The surface this nanobody covers is a stretch of helices and neighboring loops, where nonpolar side chains lie among charged ones. It belongs to a VapC family toxin from a type II toxin-antitoxin system of a Gammaproteobacteria bacterium. All structures and binding effects here are model predictions, not experimental findings.

Target sequence: MRGRHQVRLRRHQALDWAQSRWAEGSVHEPATPRRLRAVKIWLVDTGPLIALLARDDAHHEWAIEQSKAAPATVLTCEAVISEALFLLKRAGHDVDDLFALVEVGFLRSDFNFQAEARAVRNLMKRYREQPMGFADACLVRMAELNPDACVWTLDGDFRVYRKNRRQTLSLVIPDA

Starting nanobody: EVQLVESGGGLVQAGGSLRLSCVASGIDVDLYFMAWYRQPPGNERDWVATILGDLKLYADSVKGRFTVSRDNAKNTLYLQMNSLEPEDTATYYCWDKGEDIWGQGTLVTVSS

Backbone model:
């Protein structure tokens, strides 16, 4: 089935294996639908990435605890990676640690902005009163493309954002 | 000179447990970013677990069964392996990101 190919998926996924490979379900049959046992897709925002890698971050312990529940691979986008690299450097943390998360296969960035540009633009335009940043819009679009995904974030604005115009997002977020 | 030496491998029956150690010797190893890999007979080296500061990450095949930890006072990285199965048979290597060095490996054989 799988190999560890750079181009495809290292320890990662696309088909029935792709949807399940890195975000795959688990098994001792509680509810009638097996999706209660499925590994949920996690879409990670900038805040938790900083919190994981910066021991002095106020949410470090929370982020570490959440990482225990996360699947072996979490998804993000390059907009989030760019924000995280900038903030880690500004705070004096080693940016190589973020690259290492990608290299070991924990963090995967395969969002196709070119294909999704119109949808992302429309999301950003929808929120005039609480402007949606570019990375946030990319994450909301990823949640539209992955209907059972949750967004792992520190940003309370994700409680206000909607996917598919009206649906709330499933969130991994600290209690405010 | 930093060297990594794995130990604790051996023969164990399926369902058993082993604890691997990786002792870092030489100058000033901080054990901040280290990993375990394994190479099954005749196969490529596969990632098993990573420790990065307080963050611990595991391959799906071992999550829930293996635990990585470190003891900075002893300059030692550990891999606790529980519920071992024959497919866990491999030579296990530790790796240090900071020095980009590997240990020599320790063989784990899990019999059915």
């Amino acid at each position: 089935m799988r190999g560890r190919h750079q181009v495809r998926l290292r320890r990662h996924q696309a088909l029935d294996w792709a949807q399940s490979r890195w975000a795959e379900g688990s098994v001792h049959e509680p509810a009638t639908p097996r999706r209660l046992r499925a590994v949920k897709i996690w879409l990670v925002d900038t805040g938790p990435l900083i919190a994981l890698l910066a021991r002095d971050d106020a949410h470090h312990e929370w982020a570490i605890e959440q990482s225990k529940a996360a699947p072996a691979t979490v998804l993000t986008c390059e907009a989030v990676i760019s924000e995280a690299l900038f903030l880690l450097k500004r705070a004096g943390h080693d940016v190589d640690d973020l690259f290492a998360l990608v290299e070991v296969g924990f963090l995967r960035s395969d969002f196709n902005f070119q294909a999704e540009a119109r949808a992302v633009r429309n999301l950003m335009k929808r929120y005039r009163e609480q402007p949606m940043g570019f990375a946030d819009a990319c994450l909301v679009r990823m949640a539209e493309l992955n209907p059972d995904a949750c967004v792992w974030t520190l940003d309370g604005d994700f409680r206000v954002y909607r996917k598919n115009r009206r649906q709330t997002l499933s969130l991994v977020i600290p209690d405010a | 000179e930093v060297q990594l030496v794995e130990s604790g491998g051996g023969l164990v029956q399926a369902g058993g447990s082993l604890r691997l150690s990786c002792v870092a010797s030489g100058i000033d190893v901080d054990l901040y970013f280290m990993a375990w890999y394994r190479q099954p007979p005749g196969n490529e080296r596969d990632w098993v677990a990573t420790i990065l500061g307080d963050l611990k990450l595991y391959a799906d095949s071992v999550k829930g069964r293996f635990t990585v930890s470190r003891d900075n006072a002893k300059n030692t990285l550990y891999l606790q392996m529980n519920s071992l199965e024959p497919e866990d048979t491999a030579t296990y290597y530790c790796w240090d990101k900071g020095e980009d060095i590997w240990g020599q490996g320790t063989l784990v054989t899990v019999s059915s």

Residues are numbered sequentially along each chain, without an antibody numbering scheme. Every mutation is in the binder, and each variant is compared with its parent, the best design up to that point.

## Variant 1: D54→Q

In CDR2, D54 forms a salt bridge with target R55, hydrogen-bonds to H60 and packs against I64. The D54→Q variant is predicted to lose affinity, so the parent stays.

Glutamine keeps only the I64 contact, and the binder shifts. Binder Y32 now meets target R55, and binder K97 pairs with target D97, but these gains apparently do not make up for losing the short, charged side chain's polar contacts.

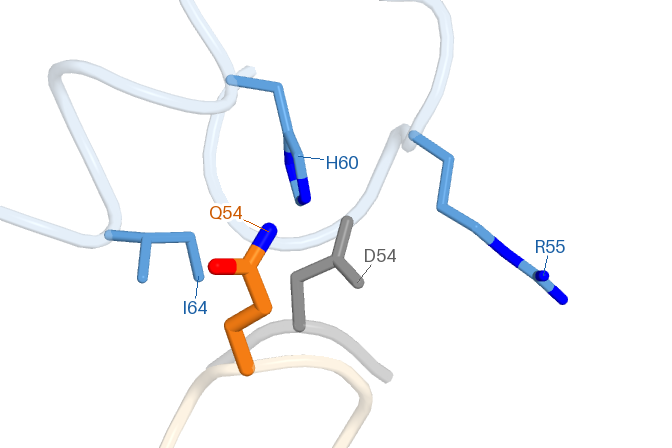
D54→Q beside target R55, H60 and I64, with the old side chain in gray, the new one in orange and target residues in blue. Dashes in these pictures mark polar contacts in a single prediction; the description keeps to bonds found in a majority of the models.

## Variant 2: D30→E and L31→N

Neither of these CDR1 residues has a steady contact with the target. The model suggests that the pair leaves affinity much higher than before, and this becomes the parent.

The new side chains make no steady contacts either, but the pose moves. Binder F33 gains target L101, D46 reaches target R10, and D60 hydrogen-bonds to the backbone of target A72, while D54 gives up its salt bridge. The benefit seems indirect, and neither mutation can be credited alone.

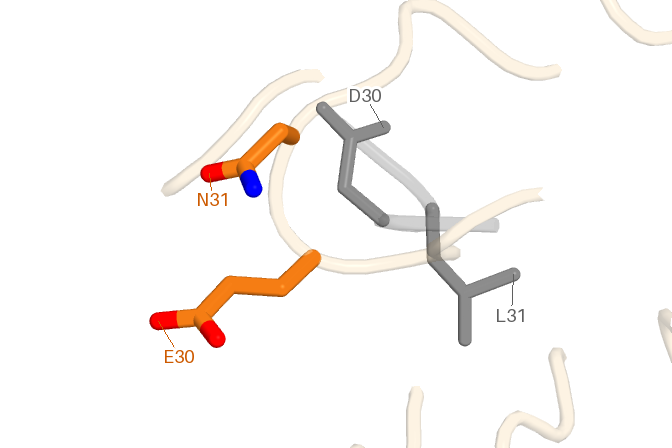
D30→E and L31→N, with the old binder overlaid on the new pose and no target residue near enough to draw.

## Variant 3: Y32→N

Y32 in CDR1 originally hydrogen-bonded to target D97, but it has no steady partner in the current parent. With Y32→N, predicted binding improves, and the mutation is carried forward.

Asparagine also lacks a steady partner. The pose shifts again, and binder D46 leaves target R10. These contacts do not explain the gain.

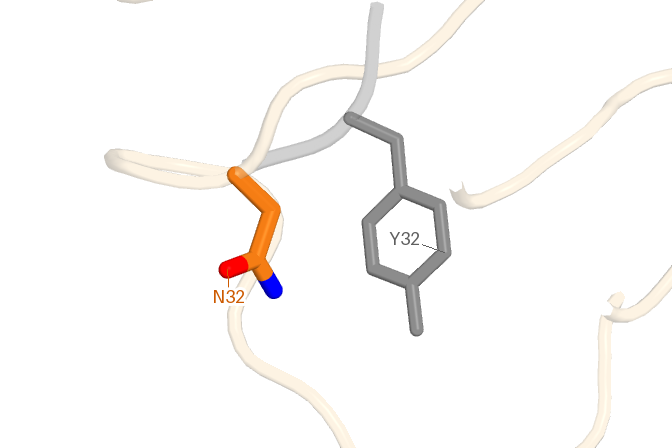
Y32→N, with no target residue close enough to show.

## Variant 4: F33→L

F33 in CDR1 rests on target D97, A100, L101 and V104, a largely nonpolar helical patch. What F33→L does to modelled binding is reduce it, so phenylalanine stays.

Leucine holds on to D97 and A100 but loses L101 and V104. Being hydrophobic is probably not enough here, since the broad ring covers surface that leucine cannot reach.

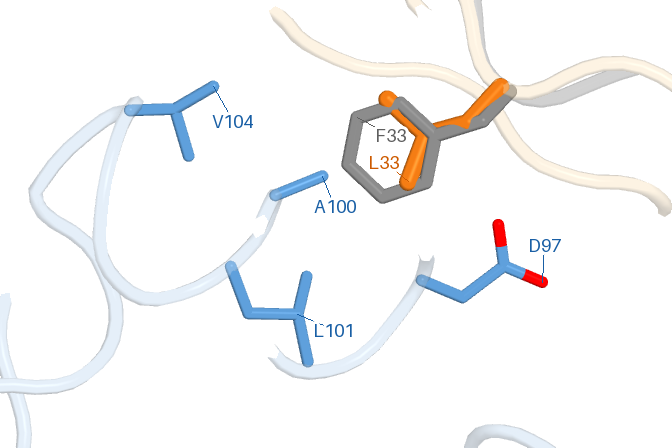
F33→L against target D97, A100, L101 and V104.

## Variant 5: F33→Q and T50→K

F33 covers that same patch, while T50 in CDR2 just grazes target V104. For this variant, we'd expect binding to be far weaker than the parent's, and both mutations are dropped.

The model cannot place the binder with confidence, so there are no new contacts to read. Putting an amide and a charge against nonpolar surface is a plausible cause, though their shares cannot be separated.

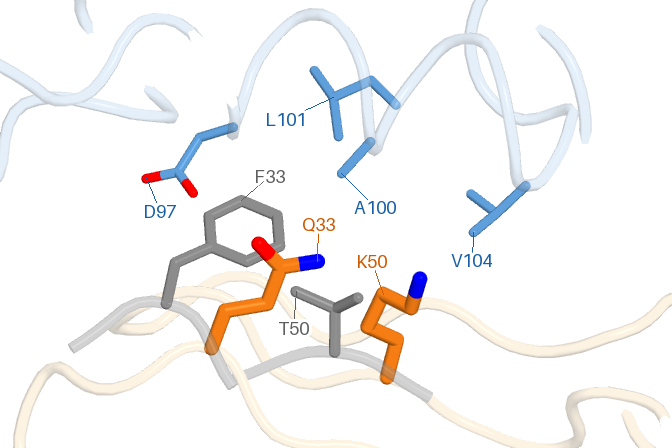
F33→Q and T50→K, shown with target D97, A100, L101 and V104.

## Variant 6: N31→Y and D54→I

In the current parent, N31 hydrogen-bonds to target R55, and D54 lies against target I64. The variant is predicted to lose a great deal of affinity and is set aside.

The pose shifts, and neither new residue finds a steady contact. Even isoleucine fails to stay with I64. Small polar residues may suit this edge of the site better, but either mutation could be responsible.

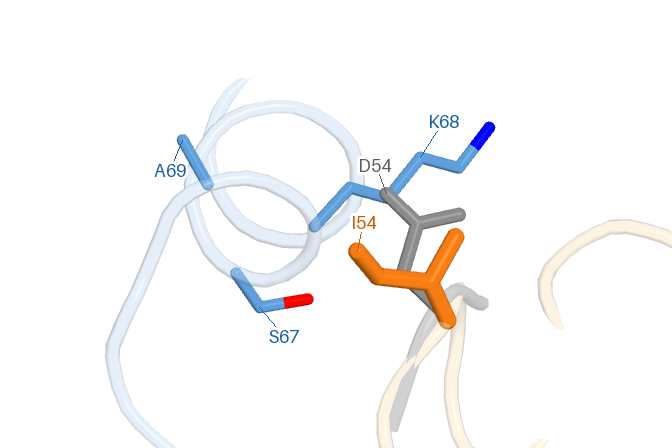
D54→I near target S67, K68 and A69, with the old binder overlaid on the new pose.

## Variant 7: L52→Y and K97→S

L52 in CDR2 packs against target D97. The binder's own K97, in CDR3, forms salt bridges with target D94 and D97 and touches D96 and A100. The model suggests that these mutations leave affinity about where it was, so the parent is unchanged.

Tyrosine packs against target L53 and D97 and hydrogen-bonds to the latter, while serine only brushes A100. Binder N31 loses its bond to target R55, and F33 loses target D97. The mutations could each be neutral, or they could cancel.

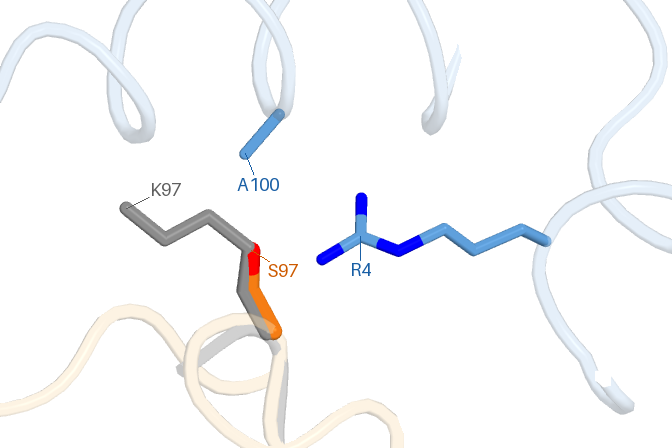
K97→S with target R4 and A100, the old binder superimposed on the new pose.

## Variant 8: D28→I

D28 in CDR1 has no regular partner on the target. With D28→I, predicted binding holds steady, and the parent stays.

Isoleucine finds no partner either. Trading a charge for a hydrophobic group probably matters little away from the interface.

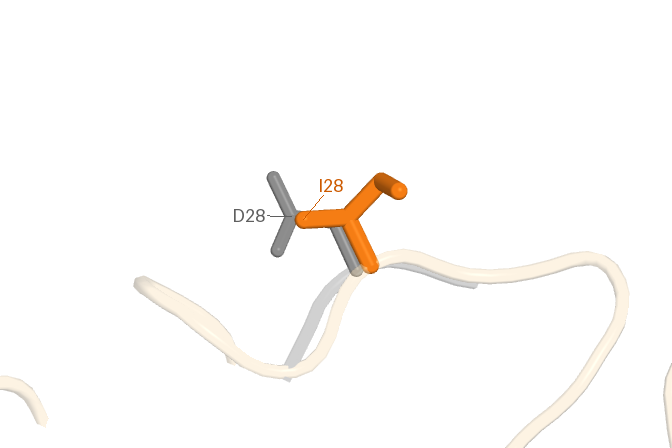
D28→I, with the old binder overlaid on the new pose and no target residue within drawing range.

## Variant 9: K97→S

This time binder K97, with its salt bridges to target D94 and D97, is replaced alone. What K97→S does to computed binding is improve it, making this the new parent.

Serine barely reaches target D96 and A100, so the gain comes despite losing the salt bridges. Exposed ion pairs often yield little once the costs of shedding water and fixing a flexible side chain are paid, and a small residue may simply fit better. The result also suggests that L52→Y offset this benefit in variant 7.

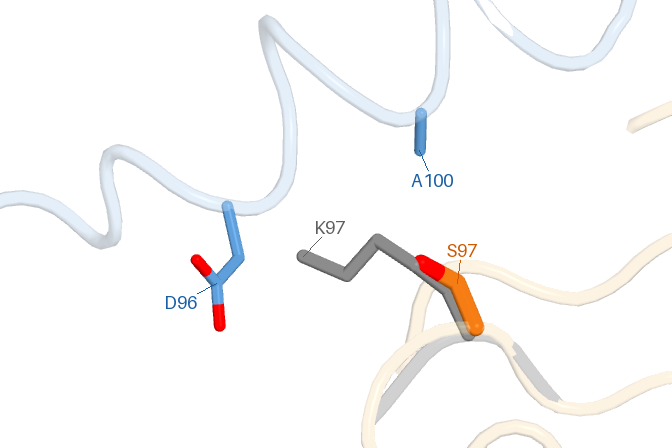
K97→S beside target D96 and A100, with the old binder laid over the new pose.

## Variant 10: D54→F and L57→Y

In CDR2, D54 now hydrogen-bonds to target H60 and packs against H60 and I64, while L57 sits on target F106. We'd expect this variant to bind much more weakly than the parent, so it is not kept.

The binder adopts a different pose. F54 touches target K68 and makes a backbone hydrogen bond with S67. Y57 packs against target A72, V104 and F106 and bonds to the A72 backbone. One or both rings may be too bulky for the parent's arrangement, and the new contacts do not seem to compensate.

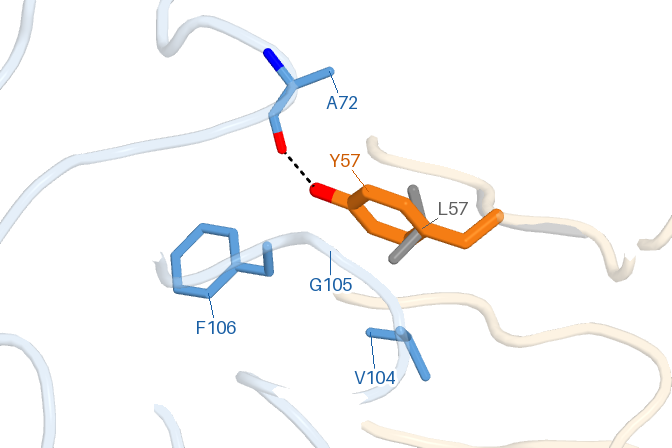
L57→Y among target A72, V104, G105 and F106, with the old binder overlaid on the new pose.

## Variant 11: D54→L and W95→R

D54 lies against target H60 and I64, and W95 in CDR3 lightly touches target E103 and V104. The variant is predicted to lose affinity by a wide margin, and the parent stands.

Arginine forms a salt bridge with target E103, while leucine keeps I64 but loses H60. As in variant 1, the missing H60 bond may matter, but removing tryptophan could also disturb the binder's own packing.

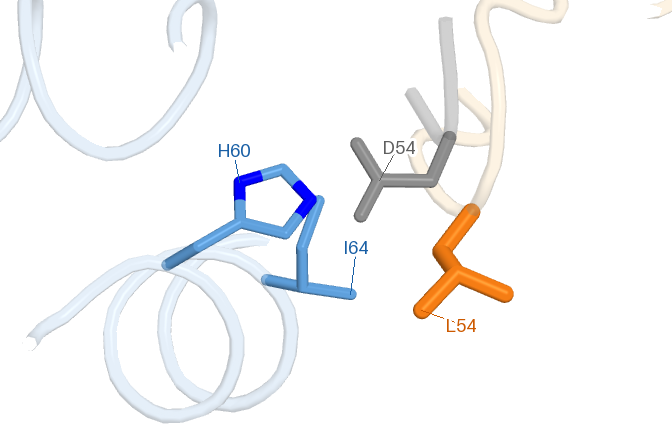
D54→L next to target H60 and I64.

## Variant 12: S97→E

Binder S97 makes only glancing contact with target D96 and A100. The model suggests that S97→E leaves affinity lower than before, so serine stays.

Glutamate packs against both, but it brings a negative charge close to target D96 and D97, and the pose shifts. Repulsion, perhaps along with the extra length, is the likely cost.

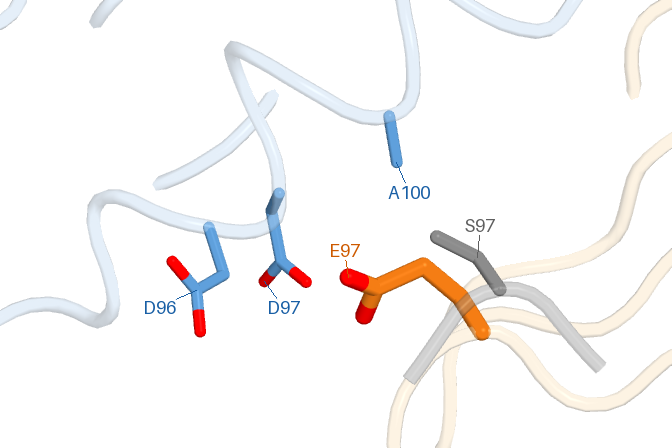
S97→E facing target D96, D97 and A100.

## Variant 13: S97→W

The same serine, at the fringe of target D96 and A100, becomes tryptophan. With S97→W, predicted binding weakens sharply, and the mutation is discarded.

Tryptophan spreads over target D96, F99, A100 and E103 and hydrogen-bonds to E103. However, the binder shifts, and F33 loses target D97. Serine has now outperformed lysine, glutamate and tryptophan, which suggests that this position favors a small side chain.

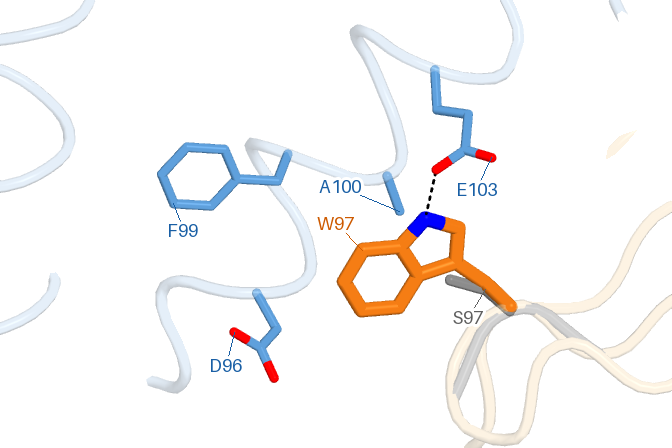
S97→W against target D96, F99, A100 and E103, with the old binder superimposed on the new pose.

## Variant 14: K56→L

K56 in CDR2 makes no lasting contact with the target. What K56→L does to modelled binding is essentially nothing, and the parent is retained.

Leucine stays clear of the target too. Although its neighbors L55 and L57 are in the interface, this side chain apparently points elsewhere.

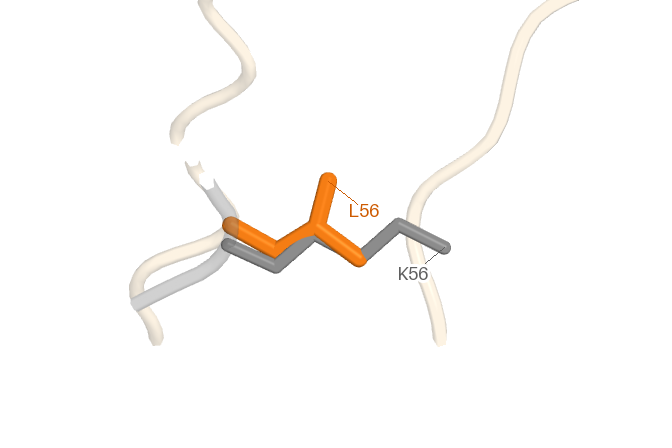
K56→L, with no target residue near enough to draw.

## Variant 15: F33→Y

This mutation adds a hydroxyl to the ring that covers target D97, A100, L101 and V104. We'd expect binding to be far weaker than the parent's, so F33 remains.

Tyrosine keeps A100 and V104 and hydrogen-bonds to target E103, but it loses D97 and L101 as the pose shifts. Binder L52 gains target L53, and D54 recovers its salt bridge with target R55. The hydroxyl probably needs a polar partner and draws the ring off its seat. Like leucine, tyrosine gives up L101.

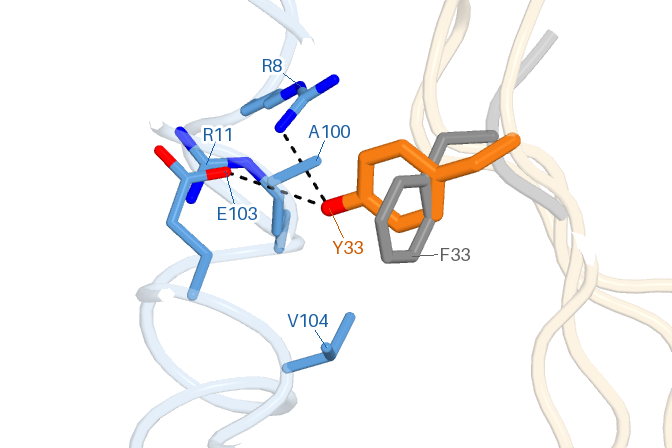
F33→Y with target R8, R11, A100, E103 and V104, the old binder overlaid on the new pose.

## What this target wants

The best design is variant 9, carrying D30→E, L31→N, Y32→N and K97→S. It is predicted to bind far better than the starting nanobody, with a confidently modelled interface.

Final nanobody: EVQLVESGGGLVQAGGSLRLSCVASGIDVENNFMAWYRQPPGNERDWVATILGDLKLYADSVKGRFTVSRDNAKNTLYLQMNSLEPEDTATYYCWDSGEDIWGQGTLVTVSS

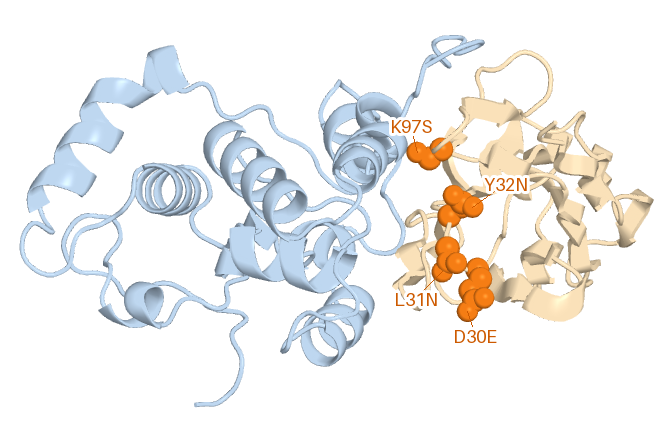
The final complex, with the target in pale blue, the binder in pale orange and the side chains that differ from the start as orange spheres.

The predictions favor phenylalanine at binder position 33, seated on target D97, A100, L101 and V104. Around it, binder W47 meets target V104, L52 meets D97, L55 meets I64 and L57 meets F106. They also favor aspartate at binder position 54, beside target H60 and I64, although only the glutamine replacement was tested alone.

The framework contributes too, through contacts that were not probed by mutation. Binder E44 pairs with target R8, W102 touches V7, D60 rests on A72, and K63 bonds to the backbone of A70.

At binder position 97, the predictions favor small, neutral serine. In CDR1 they favor E30 and N31 as a pair, plus N32, seemingly for indirect reasons, while positions 28 and 56 tolerate the swaps tried. They argue against a smaller or more polar residue at 33, hydrophobic replacements at 54 in the combinations tested, and bulk or negative charge at 97. On this surface, a new salt bridge or hydrogen bond is no guarantee of better predicted binding, especially when it comes at the expense of the existing fit.